Nanobody design against a betaproteobacterial transporter

The target is a transporter from Betaproteobacteria, possibly just one domain of it: MTAPQPNNPLHGLTLEQILVRLVDRLGWAALGRRVSIRCFNHEPSIASSLKFLRRTPWARAQVEALYLDTLPQPGEVDAEARIRVPRSKIDP

The starting binder is a 122-residue nanobody: EVQLQASGGGLVQAGGSLRLSCAASGSSFTALRMAWYRQSPGKERELVAKSSIIENTVADSVKGRFTISNDAAKNTVDLQMNSLKPEDTAVYYCNAIAISEYGGYYNVEVVWGQGTQVTVSS

Backbone model:
């Protein structure tokens, strides 16, 4: 039914990109308060968090839901996905 | 693709109650956020309540009067509206944002229901 949109920014969005955006938007401290998993609260990094999330479906679902909850408007999902956040800016 | 079916609007006297219901059907999801928005004449559409596995939230203007609830097994979200005021008169829209994963990439689908009129008479 739906025709593919050219350059749909969410078509290429990965779990890493979702996590990077959450860290950019919230910071590690707020992220760890909203989703209570150890890797967000103890020496957090994108790499360690991705390892855990990839093997832990329940935690991944919470991260995905939080991403949706932190968007200000439904129509802004595409605009946010176009913003690239360098990984070096996020990891301590 | 996701489809939404909403029901429950109508005419009610001030102080009364209504319950809106919205059901999502279609493709499977790894996460779903459902919400109710409303639009009064001459105003922009505003968020009334949202629900996900993380939390439920209602707008400040309806706190204490409206409650959102969900049934994840049925993919439904209900808005219980109590102590209705004429100011609550609006077209109410169900909205869903669904995330699914395909081949290591996320797809996001945003869907709006057809809206249902709620009219609160004094």
């Amino acid at each position: 039914m739906t025709a593919p949109q050219p350059n749909n920014p969410l078509h290429g969005l990965t779990l890493e990109q979702i996590l990077v955006r959450l860290v950019d938007r919230l910071g590690w401290a707020a992220l760890g308060r909203r989703v209570s998993i150890r890797c967000f609260n103890h020496e957090p990094s994108i790499a360690s968090s991705l390892k855990f999330l990839r093997r832990t479906p329940w935690a991944r679902a919470q991260v995905e839901a939080l991403y949706l909850d932190t968007l200000p408007q439904p129509g802004e999902v595409d605009a946010e996905a176009r913003i690239r956040v360098p990984r070096s800016k996020i990891d301590p | 693709e996701v489809q939404l079916q909403a029901s429950g609007g109508g005419l009610v006297q001030a102080g009364g109650s209504l319950r809106l219901s919205c059901a999502a059907s279609g493709s499977s999801f790894t996460a779903l956020r459902m919400a109710w928005y409303r639009q009064s004449p001459g105003k922009e559409r505003e968020l009334v309540a949202k629900s996900s596995i993380i939390e439920n939230t209602v707008a400040d203007s309806v706190k204490g009067r409206f409650t959102i609830s969900n049934d994840a097994a049925k993919n439904t979200v209900d808005l219980q509206m109590n102590s209705l005021k004429p100011e609550d008169t609006a077209v109410y829209y169900c909205n869903a944002i669904a995330i699914s994963e395909y081949g290591g990439y996320y797809n996001v689908e945003v869907v709006w229901g057809q809206g249902t009129q709620v009219t609160v008479s004094s």

The site combines a target loop around L13 with helical surfaces that carry I18, E64, L68, D69 and P74. The binder's CDR1 meets target E64 and L68, CDR2 lies near A65 and D69, and CDR3 stretches from the loop to P74. Numbering is sequential along each chain, without an antibody scheme. All structures are models, and all effects on binding are estimates that no experiment has tested. Each candidate adds substitutions to the baseline, the best binder so far.

1. The first candidate is I53L+Y106N. Binder I53, in CDR2, rests on target A61, Q62 and A65. Y106, in CDR3, contacts target L13, T14, L15, I18 and E64, hydrogen-bonding to E64 and, backbone to backbone, to L13. The candidate is predicted to bind worse, and its placement is uncertain. Asparagine probably cannot cover the ring's largely nonpolar patch, though I53L may contribute.

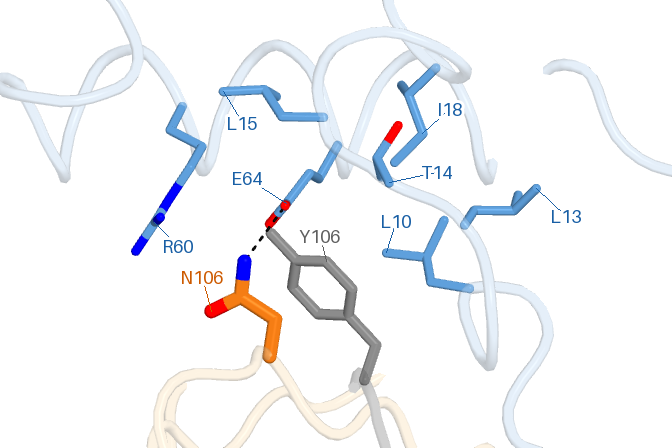
Y106N near target L13, I18 and E64, with the old side chain gray, the new one orange and target residues blue. In every panel, a dashed line is a polar contact in that particular model; some don't hold up in repeat predictions, and the text doesn't count them.

2. N95Y+Y106R changes two CDR3 residues: N95, which lies against target P74, and the tyrosine between target L13 and E64. Predicted affinity falls, and no reliable pose emerges. Arginine could in principle pair with E64, but it would bring a charge among hydrophobic side chains. Crowding at position 95 is also possible.

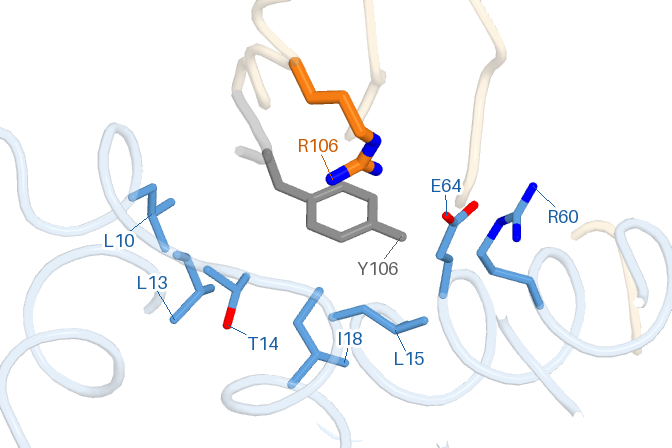
Y106R overlaid on the earlier pose, near target L15, I18 and E64.

3. In I99L+G104D, both in CDR3, the isoleucine contacts target L68 and the glycine grazes target L13 and T14. Computed binding goes down, with no dependable placement. Glycine permits backbone turns that aspartate resists, so the loop may lose its shape, but the two effects cannot be separated.

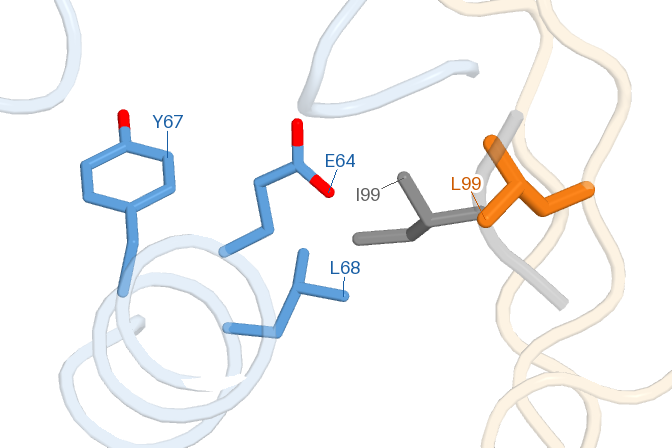
I99L beside target E64, Y67 and L68.

4. E101R reverses the charge of a CDR3 residue with no consistent target contact. The modelled interface improves greatly, and this becomes the baseline. R101 sits near target R60, a like-charge pairing that cannot explain the gain. Elsewhere, binder R33 now hydrogen-bonds to the backbone of target L68, L71 and P72, while CDR2 sheds some packing. The benefit may be indirect, through a seating that lets R33 reach those carbonyls.

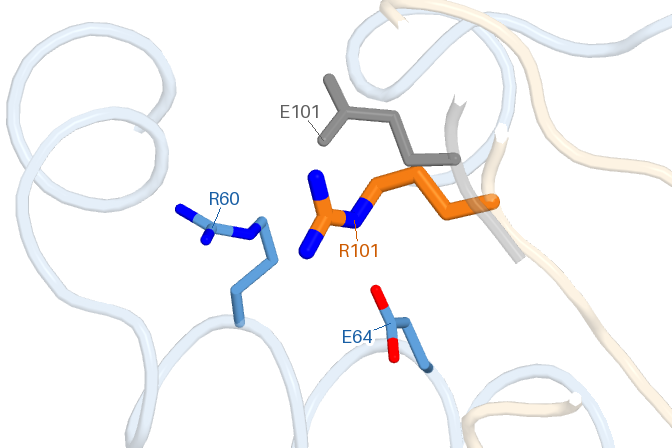
E101R with target R60 and E64.

5. R33Y+Y106W replaces the CDR1 arginine that bonds to the target backbone and the tyrosine that covers target L13 and I18. The candidate ranks far worse and has no trustworthy pose. Tyrosine cannot reproduce arginine's several hydrogen-bond donors, and tryptophan may be too large at 106; either could be responsible.

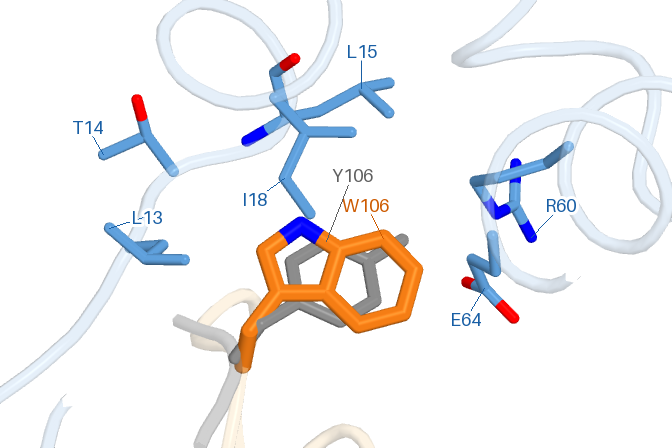
Y106W overlaid on the earlier pose, near target L13, I18 and E64.

6. I99L+N107P alters the CDR3 contact with target L68 and an asparagine that brushes target H11. Predicted affinity drops sharply, leaving the placement unresolved. Proline removes a backbone NH and restricts the chain right beside binder Y106, which may disturb its pairing with the target loop. The leucine's share remains unknown.

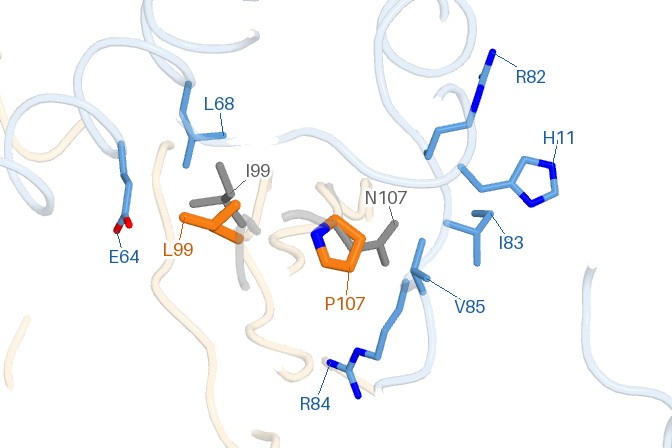
N107P+I99L overlaid on the earlier pose, with target H11, E64 and L68.

7. L32I+R101E changes a CDR1 leucine that skims target L68 and restores glutamate at the position near target R60. Computed binding is about the same, so the baseline stays. The nanobody adopts a different pose, with I32 against target A65 and E101 just reaching target I90. Arginine at 101 thus seems dispensable in this other arrangement.

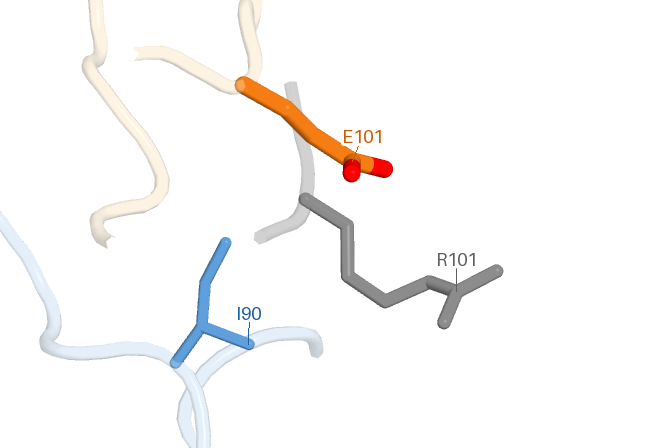
R101E near target I90, with the old binder overlaid on the new pose.

8. Next comes I53L+V108I. Binder I53 now contacts target A65 and L66 and makes a backbone hydrogen bond to D69, while V108, in CDR3, touches target A81. The modelled interface deteriorates. L53 lies on target A61, Q62 and A65, and I108 on Y67. Binder R33 loses its three backbone bonds, and binder E55 approaches the like-charged target D69. These conservative swaps may undo the favorable seating.

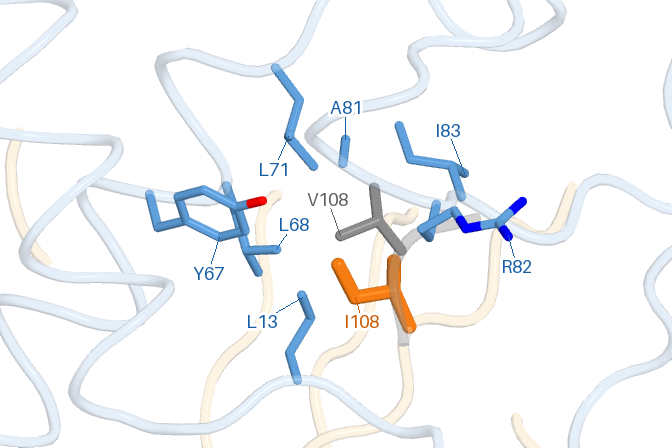
V108I among target Y67, L68 and A81.

9. Y105K+Y106F changes adjacent CDR3 tyrosines, the first lying on target T14 and the second bonded to target L13 and E64. This candidate is predicted to bind worse. In a different pose, K105 has no stable partner and F106 moves to target P57 and W58. Losing the hydroxyl at 106, the ring at 105, or both may release the loop.

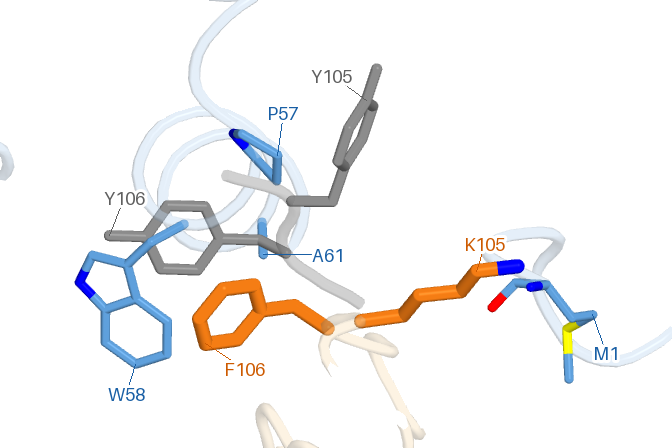
Y106F+Y105K near target P57 and W58, with the old binder overlaid on the new pose.

10. Y106G+V110I removes the side chain covering target L13, L15 and I18 and enlarges a CDR3 valine resting on target P74 and V77. Computed binding goes down steeply, and no pose is convincing. Glycine offers nothing to fill the tyrosine's space, a likelier cause than the extra carbon at 110.

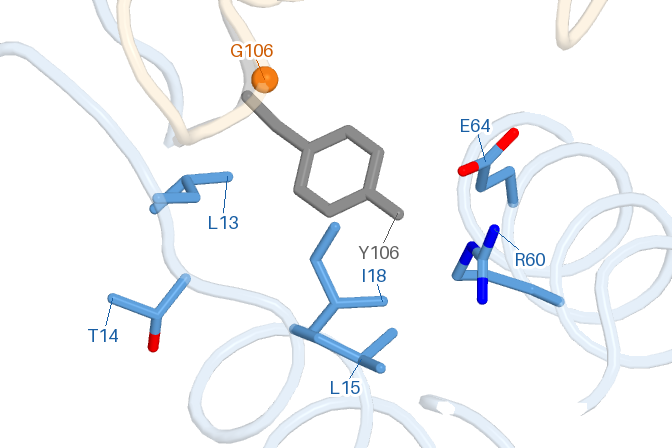
Y106G overlaid on the earlier pose, near target L13, L15 and I18.

11. Y102W+Y106F enlarges a CDR3 residue without a regular partner and removes the hydroxyl from the tyrosine bonded to target E64. It ranks worse. The pose changes: W102 meets target R84, while F106 contacts target P57 and W58 and pairs with the V85 backbone. Both phenylalanine candidates relocate, suggesting that the hydroxyl helps hold the ring in place.

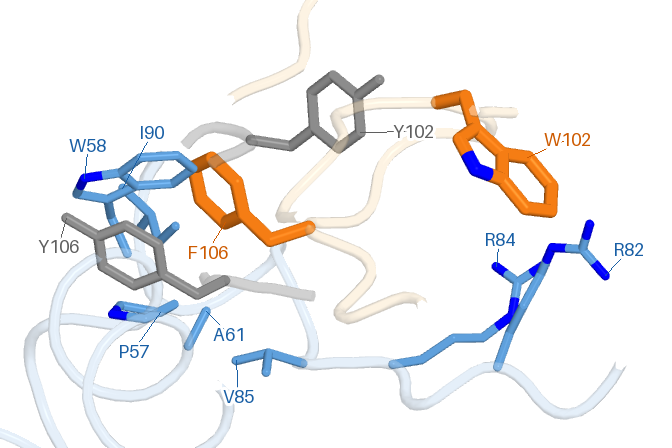
Y106F+Y102W near target P57, W58, R84 and V85, with the old binder overlaid on the new pose.

12. S27D adds a negative charge at a CDR1 position with no lasting target contact. Predicted affinity falls a long way, and the model cannot place the binder with confidence. The substitution acts alone, yet the contacts do not explain its effect.

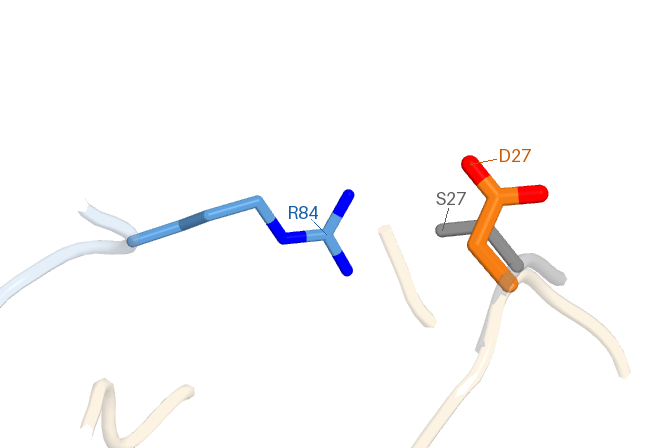
S27D overlaid on the earlier pose, with target R84.

13. K50Y+V110G replaces a CDR2 lysine at the edge of target D69 and the valine on target P74 and V77. The modelled interface deteriorates badly, with no settled pose. Glycine gives up hydrophobic contact, and tyrosine removes a positive charge near an acid; both could matter.

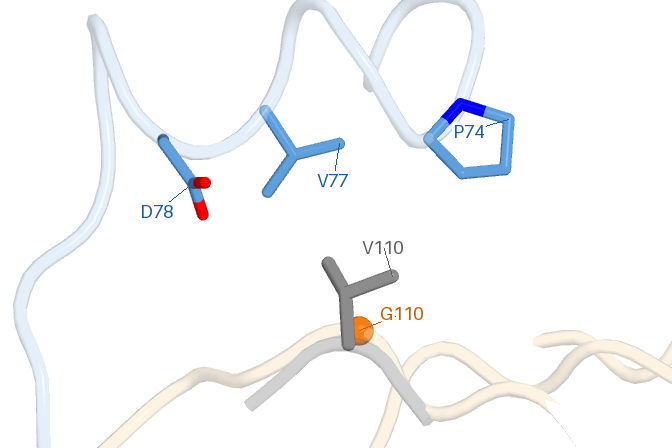
V110G overlaid on the earlier pose, beside target P74, V77 and D78.

14. Y105H puts a smaller, more polar ring in place of the tyrosine on target T14. The candidate is predicted to bind much worse. The pose shifts and H105 contacts target G12. Binder K50 gains a bond to the target D69 backbone, but binder R33 loses its three backbone bonds. Y105 probably helps position the whole nanobody.

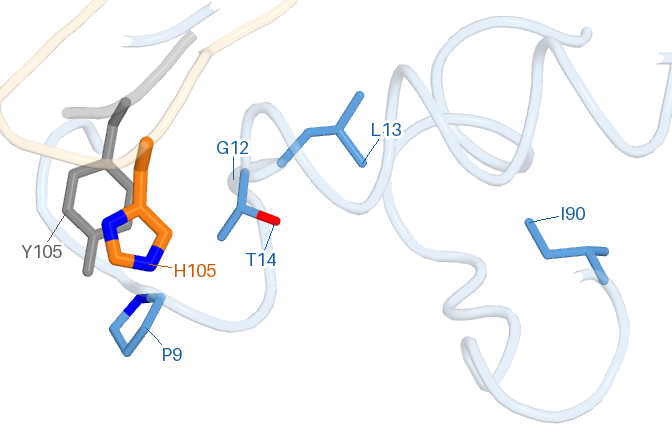
Y105H beside target G12, L13 and T14.

15. I53T+I99L changes the CDR2 isoleucine beside target A65, L66 and D69 and the CDR3 isoleucine on target L68. Predicted affinity rises, and both substitutions enter the baseline. T53 keeps the backbone bond to D69 and adds a second hydrogen bond, as its hydroxyl allows. L99 touches target E64 as well as L68. Since I99L also appears in two poorer candidates, threonine is a plausible driver, but neither is tested alone.

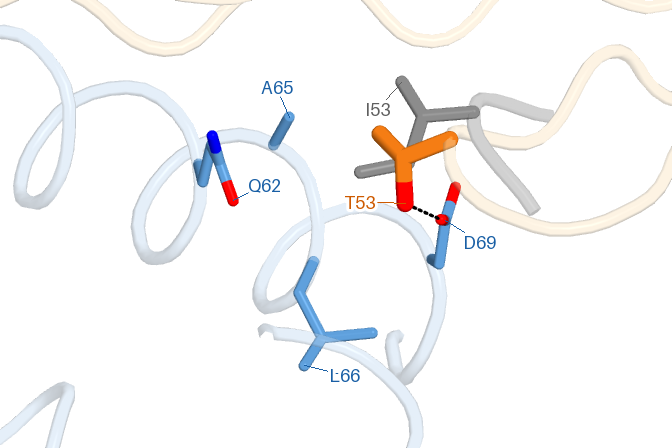
I53T with target A65, L66 and D69.

16. T30S+S100F trims a CDR1 threonine hydrogen-bonded to target E64 and enlarges a CDR3 serine with no steady partner. The ranking is essentially unchanged, and neither is kept. S30 only grazes E64, and F100 finds nothing to hold. The threonine's bond may be a minor one, unless the effects cancel.

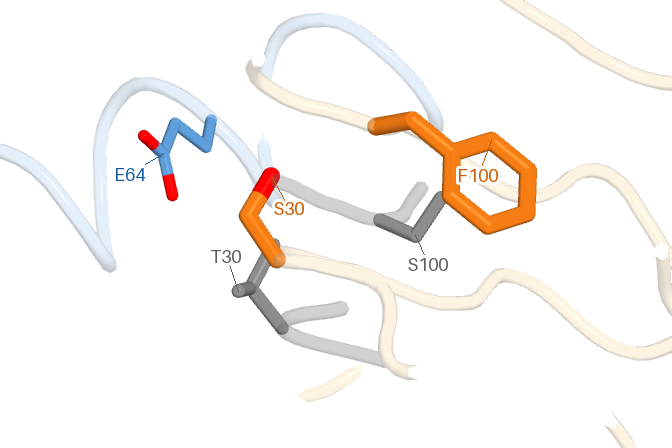
T30S+S100F with target E64.

17. R101D+Y106L places an acid at the position near target R60 and an aliphatic side chain where tyrosine spans target L13 to E64. Computed binding goes far down. D101 forms a salt bridge with R60, and L106 keeps the L13 backbone bond and contact with L13 and I18, but loses T14, L15 and E64. The new charge pair apparently cannot offset the missing ring and hydroxyl.

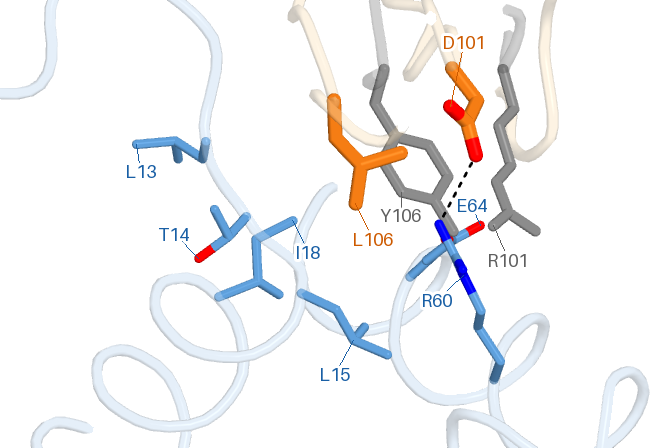
Y106L+R101D with target L13, I18, R60 and E64.

18. S52F+N95R enlarges a CDR2 serine hydrogen-bonded to target D69 and the asparagine on target P74. The candidate ranks much worse. F52 only brushes target D69 and Q73, while R95 still meets P74. The pose shifts, and binder R33 loses its bonds to target L71 and P72. Added bulk may push this side of the interface out of position.

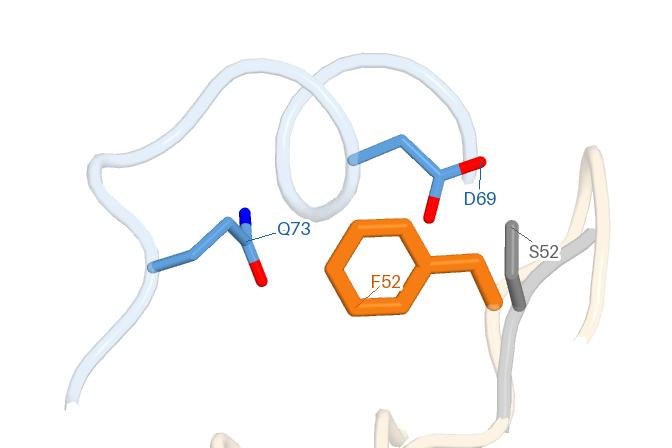
S52F near target D69 and Q73, with the old binder overlaid on the new pose.

19. L32I+V58Y changes the CDR1 leucine skimming target L68 and a CDR2 valine with no persistent contact. The modelled interface improves, and both are kept. Neither residue gains a contact, but binder Y106 adds a backbone bond to target G12, and binder V108 both contacts target L10 and pairs with its backbone. An indirect adjustment of CDR3 seems likely, though neither substitution can be credited alone.

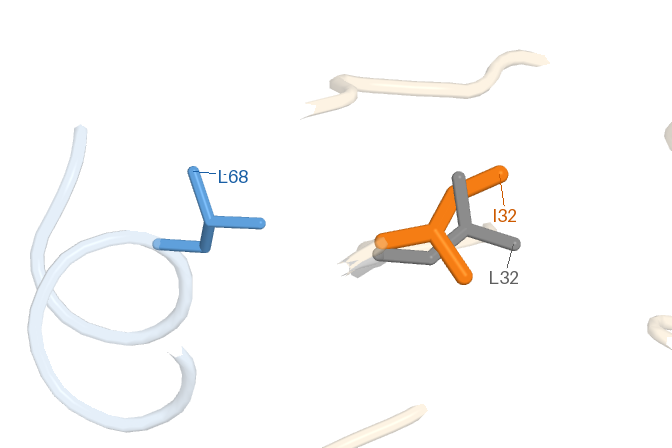
L32I beside target L68.

The best design carries L32I+I53T+V58Y+I99L+E101R. It is predicted to bind far better than the start, with a confidently modelled interface: EVQLQASGGGLVQAGGSLRLSCAASGSSFTAIRMAWYRQSPGKERELVAKSSTIENTYADSVKGRFTISNDAAKNTVDLQMNSLKPEDTAVYYCNAIALSRYGGYYNVEVVWGQGTQVTVSS

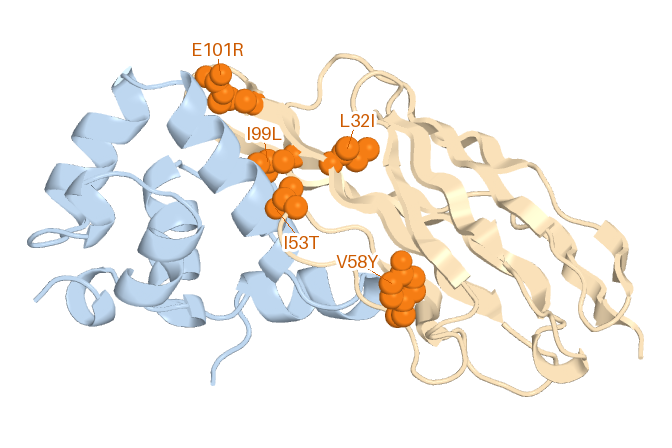
The final complex, with the target pale blue, the binder pale orange and side chains that differ from the start as orange spheres.

The predictions favor a binder that holds both the target loop and the neighboring helical surface. At the loop, they favor tyrosine at binder 106, covering target L13, L15 and I18 and hydrogen-bonding to E64. Every replacement ranks worse, although each comes with a second substitution. Tyrosine at 105 supports this contact, as does a CDR3 backbone able to pair with target L10, G12 and L13.

Further along, the models favor arginine at binder 33 for the backbone of target L68, L71 and P72, small polar side chains at 52 and 53 near target D69, and aliphatic ones at 99 and 110 for target L68 and P74. Arginine at 101 is favored in this pose despite nearby target R60, so charge pairing alone is a poor guide.

The predictions argue against aspartate at binder 27 and histidine at 105. Less certainly, because these are paired substitutions, they disfavor aspartate at 104, proline at 107, glycine at 110 and bulky side chains at 52 and 95.